Side-chain preferences of a minibinder against the ADGRF5 Ig-like domain

A phenylalanine on a surface strand is the most distinctive residue of this site on the Ig-like domain of human adhesion G protein-coupled receptor F5. It belongs to a sheet that mixes nonpolar and charged side chains, with an acidic loop at the far end. All structures and outcomes here were computed, so experiments might show different effects on binding.

Target sequence: QAVTINESNFFVTPEIIFEGDTVSLVCEKEVLSSNVSWRYEEQQLEIQNSSRFSIYTALFNNMTSVSKLTIHNITPGDAGEYVCKLILDIFEYECKKKIDVM

Starting binder, 67 residues: MEVERENPEGNGGIQRALRETEEQLERALSRRLSFLRKNASPEAVEEFLRYARRERRAFEEYRRRRQ

Folding the sequences together gives this model.
Amino acid sequence: QAVTINESNFFVTPEIIFEGDTVSLVCEKEVLSSNVSWRYEEQQLEIQNSSRFSIYTALFNNMTSVSKLTIHNITPGDAGEYVCKLILDIFEYECKKKIDVM
Amino acid sequence: MEVERENPEGNGGIQRALRETEEQLERALSRRLSFLRKNASPEAVEEFLRYARRERRAFEEYRRRRQ
Repeated sequence: QAVTINESNFFVTPEIIFEGDTVSLVCEKEVLSSNVSWRYEEQQLEIQNSSRFSIYTALFNNMTSVSKLTIHNITPGDAGEYVCKLILDIFEYECKKKIDVM
Repeated sequence: MEVERENPEGNGGIQRALRETEEQLERALSRRLSFLRKNASPEAVEEFLRYARRERRAFEEYRRRRQ
């Protein structure tokens, strides 16, 4: 049974985002899980015929899961809510961040 | 649903990802600074430089937590 725990360990760089930037959204949790998914505006992010998005997930010190979503050449259309979800056993850990693009 | 895992190698992989993130940040800051130097007042450039220092410090603090 999954249990969702809201958390705010969500880092975005650069903090002020201009069109054309490469943006990193970094989600981390002190859980040992590589089962990480990203959603944008209620849609799962998938690799389709676009190379503008990439996801890197790693375990740090066998204690912390870190996932980085990279958005290349960001546009105003990429603004909106991004959600990182990590699943370990029955627990779900979610982090959310709304991104503005200038 | 698909999760993309490329290198779960612990500290080495995270340190590489942090270096890549820092490089991406510096490119974004440099790009914006170049634009401001050509198109904005000296006062706006100085304000951006203060922001850039704060952001670099924030990222460095985050990276230190991952040592």

The binder laid two helices across the site. Helix 1 ran from that phenylalanine, target F60, past target Y56 and K68 to the loop around target D21. Helix 2 returned by way of target P14, F11 and E28.

Round 1 tried T21→I + R65→S, and the design ranked higher. In helix 1, T21 had hydrogen-bonded to target K68, whereas isoleucine rested against target T13, S24 and K68. The lysine also lost a hydrogen bond to the backbone of binder A17 and gained a salt bridge with binder E20. In helix 2, R65 had lacked a steady partner, and serine only grazed target F60. Nonpolar packing beside the lysine is a plausible explanation, though neither replacement was tested alone. Both entered the working design.

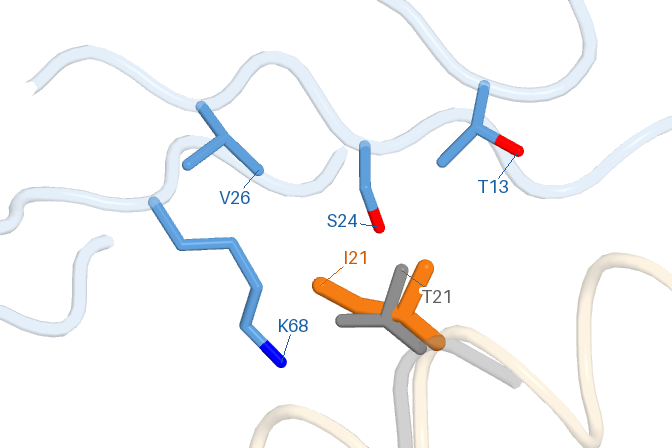
T21→I beside target T13, S24, V26 and K68, with the old side chain gray, the new one orange and target residues blue. Throughout, dashed lines are the polar contacts of just the one model drawn; only those that persist from model to model count as bonds in the text.

Round 2, E2→R + Y62→F + R66→F, was strongly disfavored by the calculation. Binder E2 sat in a loop with no steady target contact. In helix 2, Y62 had touched target F11 and hydrogen-bonded to target E28, while R66 had formed a salt bridge with E28 and leaned on target F60. The variant could not be placed reliably. Taking both polar partners from that carboxylate may have been costly.

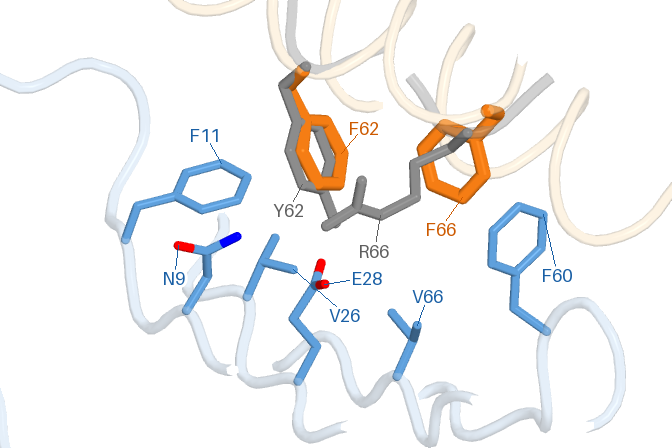
Y62→F + R66→F overlaid on the earlier pose, near target F11, E28, F60 and V66.

Round 3 paired G13→M with R66→F and ranked far lower. Binder G13 in helix 1 had just brushed target Y56, so methionine added bulk close to the sheet, while phenylalanine could not keep the salt bridge to target E28. With no dependable model of the complex, the two effects could not be separated, and the working design stayed as it was.

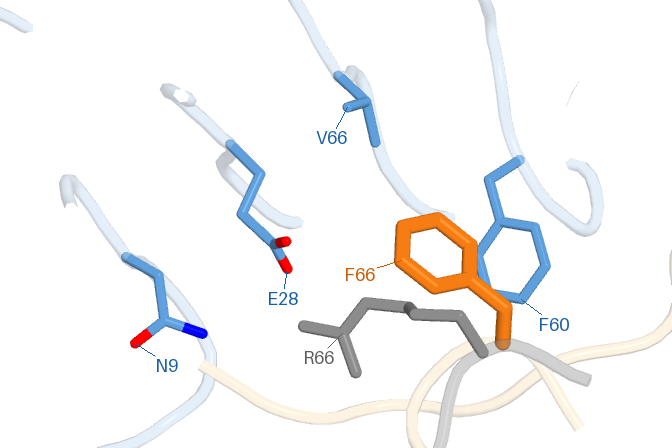
R66→F overlaid on the earlier pose, near target E28, F60 and V66.

With Q24→N in round 4, the modelled interface improved. The helix 1 glutamine had touched target T22 and hydrogen-bonded to target S24. The shorter asparagine kept only the T22 contact, and the binder shifted. These contacts do not explain the gain, but N24 was carried forward.

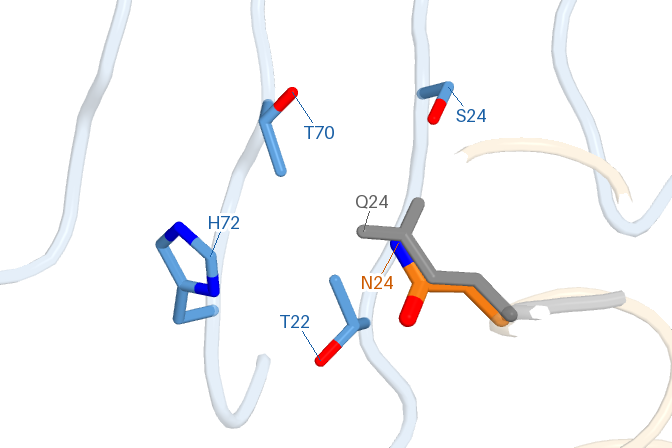
Q24→N with target T22, S24 and T70.

Round 5, N11→D + I21→T + R31→K, was far inferior by the score. Among these helix 1 residues, N11 had lightly touched target F60, and I21 had covered target T13, S24 and K68. R31 had held the target loop through a salt bridge to D21, contact with G20 and a hydrogen bond to the E19 backbone. No reliable pose emerged. Reduced packing at 21 and the loss of arginine's branched hydrogen-bonding group are both possible causes.

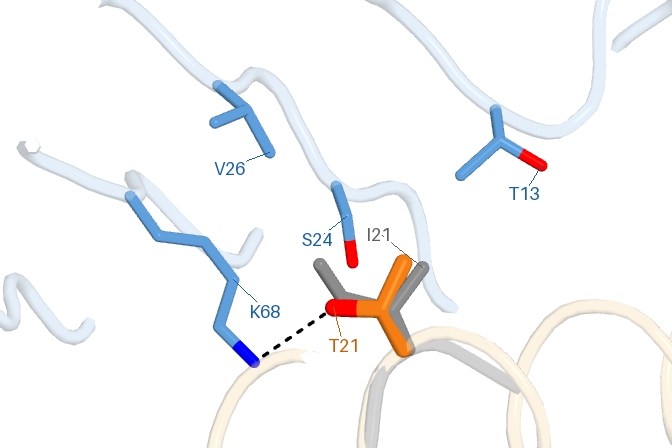
I21→T with target T13, S24, V26 and K68.

The replacement in round 6, I14→G, was predicted to impair binding. This helix 1 isoleucine had lain against target F60, with its backbone bonded to target Y56. Glycine instead made a backbone-to-backbone hydrogen bond with target L59. As the binder moved, its R16 and L18 reached target Y56 and F60, and its I21 exchanged target T13 for V26. The new contacts apparently did not repay the lost side chain, and glycine may also have loosened the helix. I14 stayed.

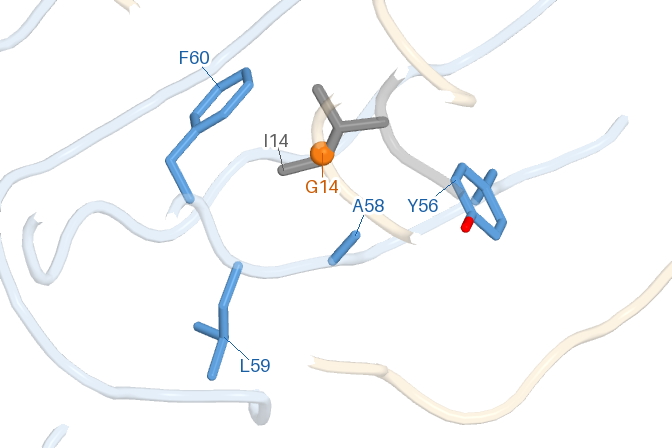
I14→G with target Y56, A58, L59 and F60.

Round 7 introduced A17→F + L25→I + R66→N, and the modelled interface deteriorated sharply. Binder A17 in helix 1 had touched target Y56, and phenylalanine reached target V26, F60, V66 and K68 as well. However, the binder shifted, and its G13 and I14 lost their backbone hydrogen bonds to Y56. Binder residue 25 moved from target P14 to T13, while N66 gave up the salt bridge and F60 contact and scarcely reached target E28. The large ring may have displaced helix 1, although the loss at 66 could matter as much.

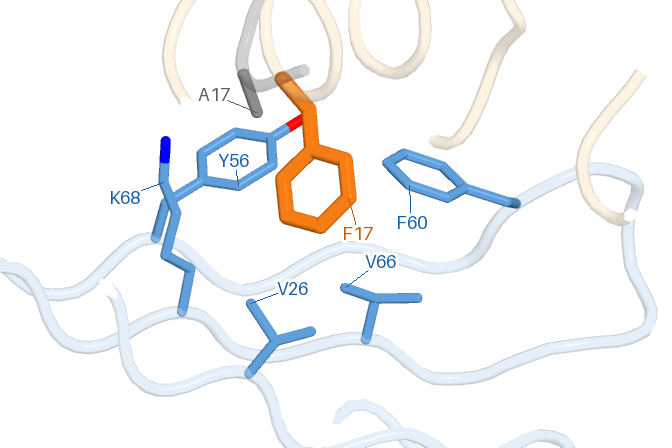
A17→F with target V26, Y56, F60, V66 and K68.

Round 8, Y62→F + S65→R + R66→F, was favored by the calculation. Binder F62 lost the tyrosine's hydrogen bond to target E28 and lay against target F11 and V26. Binder F66 covered target E28, F60 and V66, and R65 took over the salt bridge to E28. In the shifted pose, binder I14, A17 and F59 gained contacts with target A58, K68 and F11, respectively, while binder G13 lost its bond to target Y56 and I21 left target T13.

The same two phenylalanines had fared badly in round 2. A reasonable inference is that they suited this nonpolar patch once another residue paired with E28, though this design also had N24 and lacked E2→R. All three replacements joined the working design.

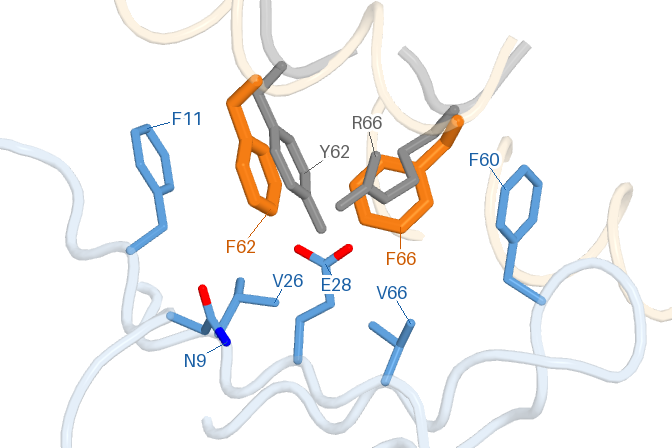
Y62→F + R66→F with target F11, V26, E28, F60 and V66.

In round 9, E55→L + F66→R ranked far lower. Binder E55 in helix 2 had sat near the like charge of target E15, but it also hydrogen-bonded to that residue's backbone and touched target P14. Leucine would remove the hydrogen bond along with the repulsion, and arginine removed the ring at 66. The variant had no trustworthy pose to show which mattered more.

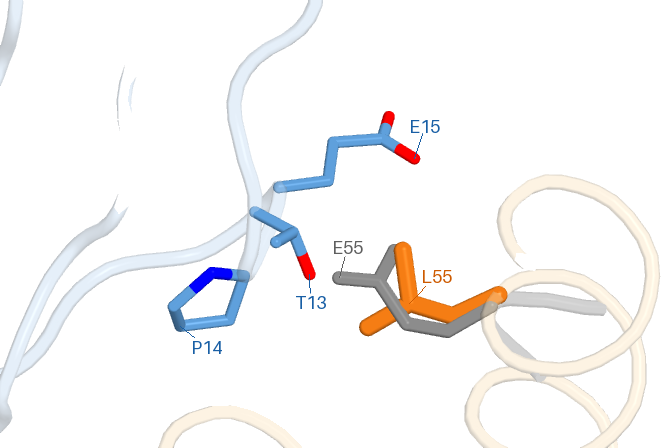
E55→L overlaid on the earlier pose, near target T13, P14 and E15.

Round 10, R5→P, left the ranking essentially unchanged. Neither residue at this binder loop position made a lasting target contact, which fits the neutral result. The working design kept R5.

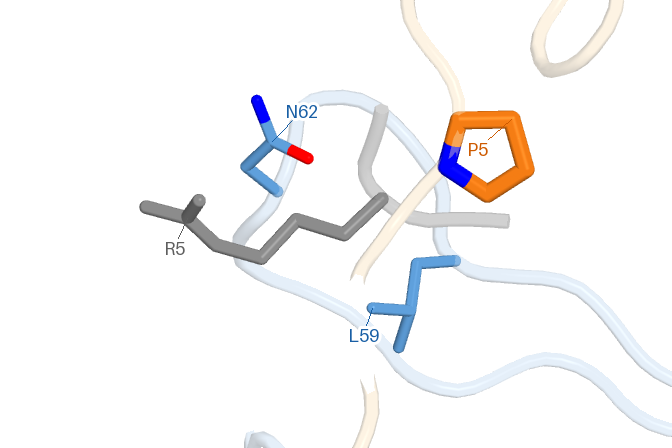
R5→P with target L59 and N62.

Round 11 combined R5→I + I21→F + R65→K and was predicted to impair binding severely. Binder R5 had been free of the target, I21 had fitted against target S24 and K68, and R65 had paired with target E28. A ring may be too large at 21, or lysine may reach E28 less well, but the complex was too uncertain to check either idea.

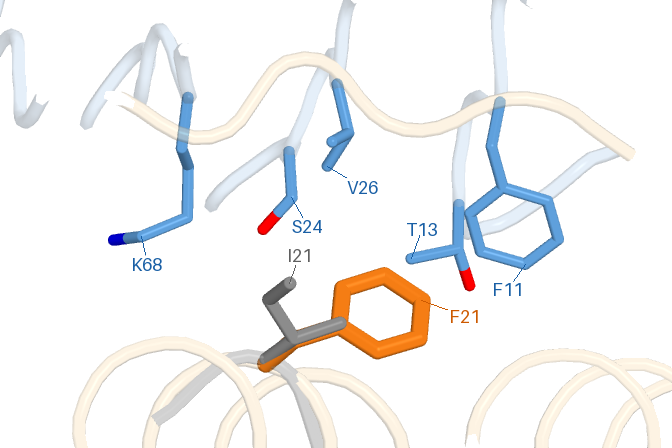
I21→F overlaid on the earlier pose, near target T13, S24, V26 and K68.

F66→Q, alone in round 12, was far inferior by the score. Glutamine hydrogen-bonded to target E28 but gave up the ring's packing against target F60 and V66. Binder N11 and A17 also lost their contacts with target F60 and K68. With R65 already serving E28, nonpolar coverage at 66 seems to have been worth much more than another polar bond.

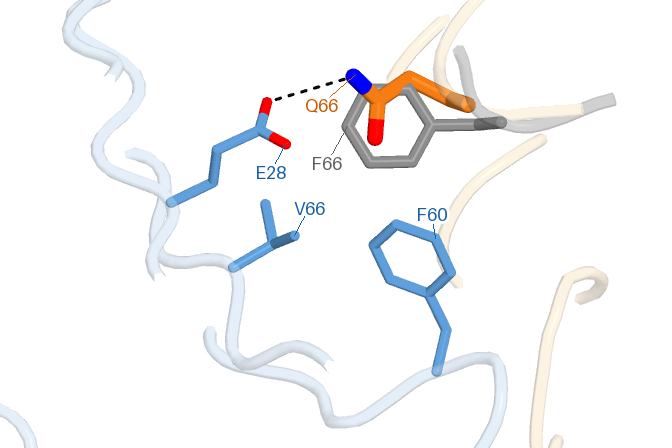
F66→Q with target E28, F60 and V66.

Round 13 brought E2→R + F62→W + F66→E, which the calculation strongly disfavored. Binder residue 2 lost a faint contact with target I55, and tryptophan kept the contacts with target F11 and V26. E66 found no steady partner, and binder A17 left target K68. Trading the ring for a negative charge near target E28 is a likely cause, though it was not isolated.

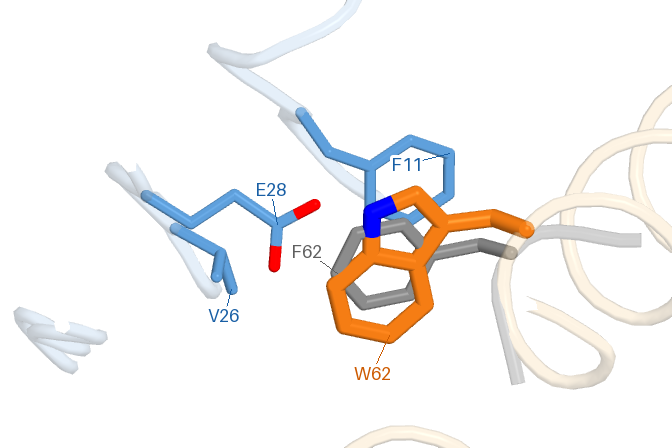
F62→W with target F11, V26 and E28.

With G13→V + F62→W + F66→R in round 14, the modelled interface deteriorated greatly. Valine settled against target Y56, and tryptophan again met target F11 and V26. Binder R66 touched target F60 and paired with E28, but binder R65 lost its own bridge to E28, and A17 left target K68. The salt bridge therefore seems merely to have moved, at the price of the ring. Tryptophan's own effect remained unclear.

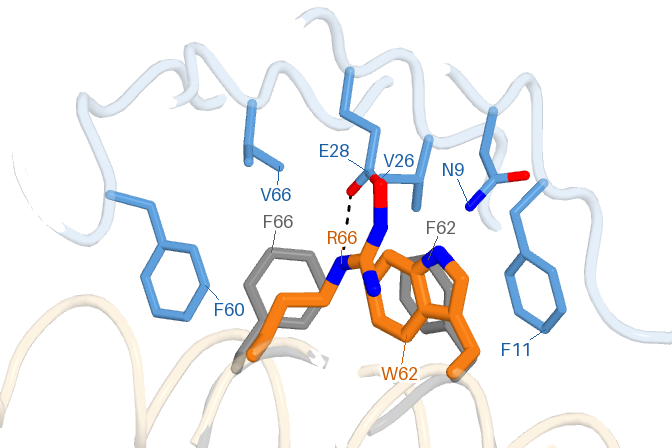
F66→R + F62→W with target F11, V26, E28, F60 and V66.

Round 15, R31→K + F59→I + F62→V, ranked lower. Lysine kept the salt bridge to target D21 but lost the E19 backbone bond and the G20 contact. In helix 2, I59 kept target F11 and added T13, while V62 kept F11 but no longer reached target V26. The binder also shifted. Keeping charge and hydrophobicity was apparently not enough when the shapes changed.

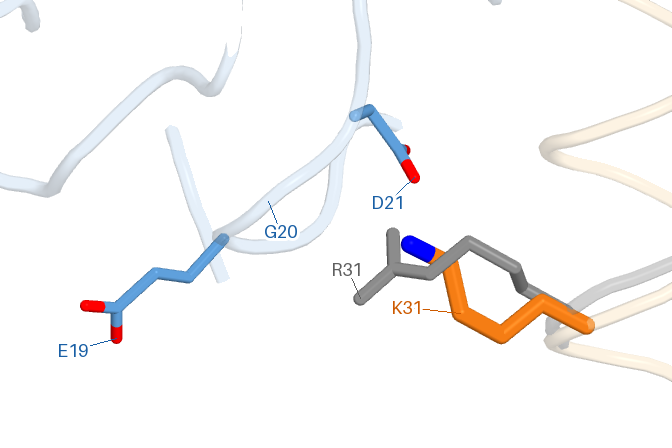
R31→K with target E19, G20 and D21.

In round 16, R31→F was predicted to impair binding greatly. Phenylalanine could supply neither the salt bridge to target D21 nor the hydrogen bond to the target E19 backbone, and the binder no longer had a well-defined placement. This suggests that the arginine anchored that end of the interface.

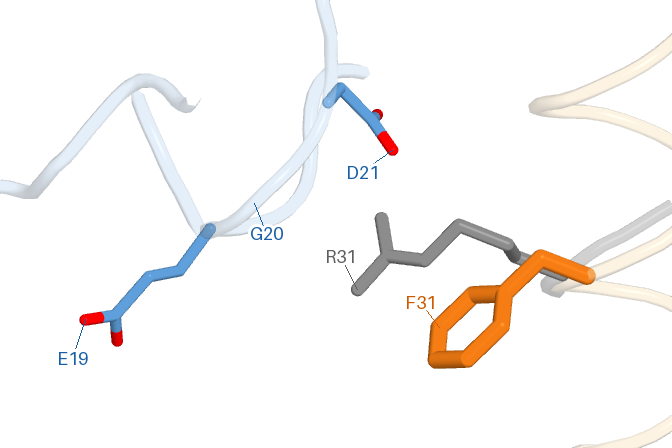
R31→F overlaid on the earlier pose, near target E19, G20 and D21.

The best design overall came from round 8. It differed from the start by T21→I + Q24→N + Y62→F + R66→F, with position 65 back to arginine. It ranked far above the start, and its interface was predicted with confidence.

Final binder: MEVERENPEGNGGIQRALREIEENLERALSRRLSFLRKNASPEAVEEFLRYARRERRAFEEFRRRFQ

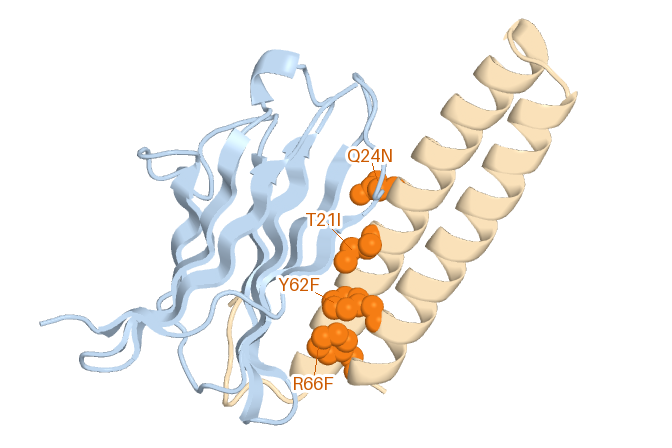
The whole final complex, with the target pale blue, the binder pale orange and side chains that differ from the start as orange spheres.

The predictions favor a binder that covers the nonpolar parts of the sheet and offers an arginine to an acidic residue at each end. Single replacements give the clearest support to binder F66 over target F60 and V66, binder R31 at the target D21 loop, binder I14 against target F60, and the short N24 beside target T22. Combined replacements support binder I21 beside target K68, F62 on target F11 and V26, and R65 as the partner of target E28. Binder E20 paired with K68, and binder Y51 and E55 hydrogen-bonded to the target backbone around E15 and I16, though none of these was tested alone.

The predictions argue against glycine at binder position 14, phenylalanine at 31, and a polar residue at 66 once R65 is paired with target E28. Less certainly, they also disfavor large rings at 17 or 21, lysine in place of either interface arginine at 31 or 65, and adding aromatic packing in a way that leaves target E28 without a charged partner.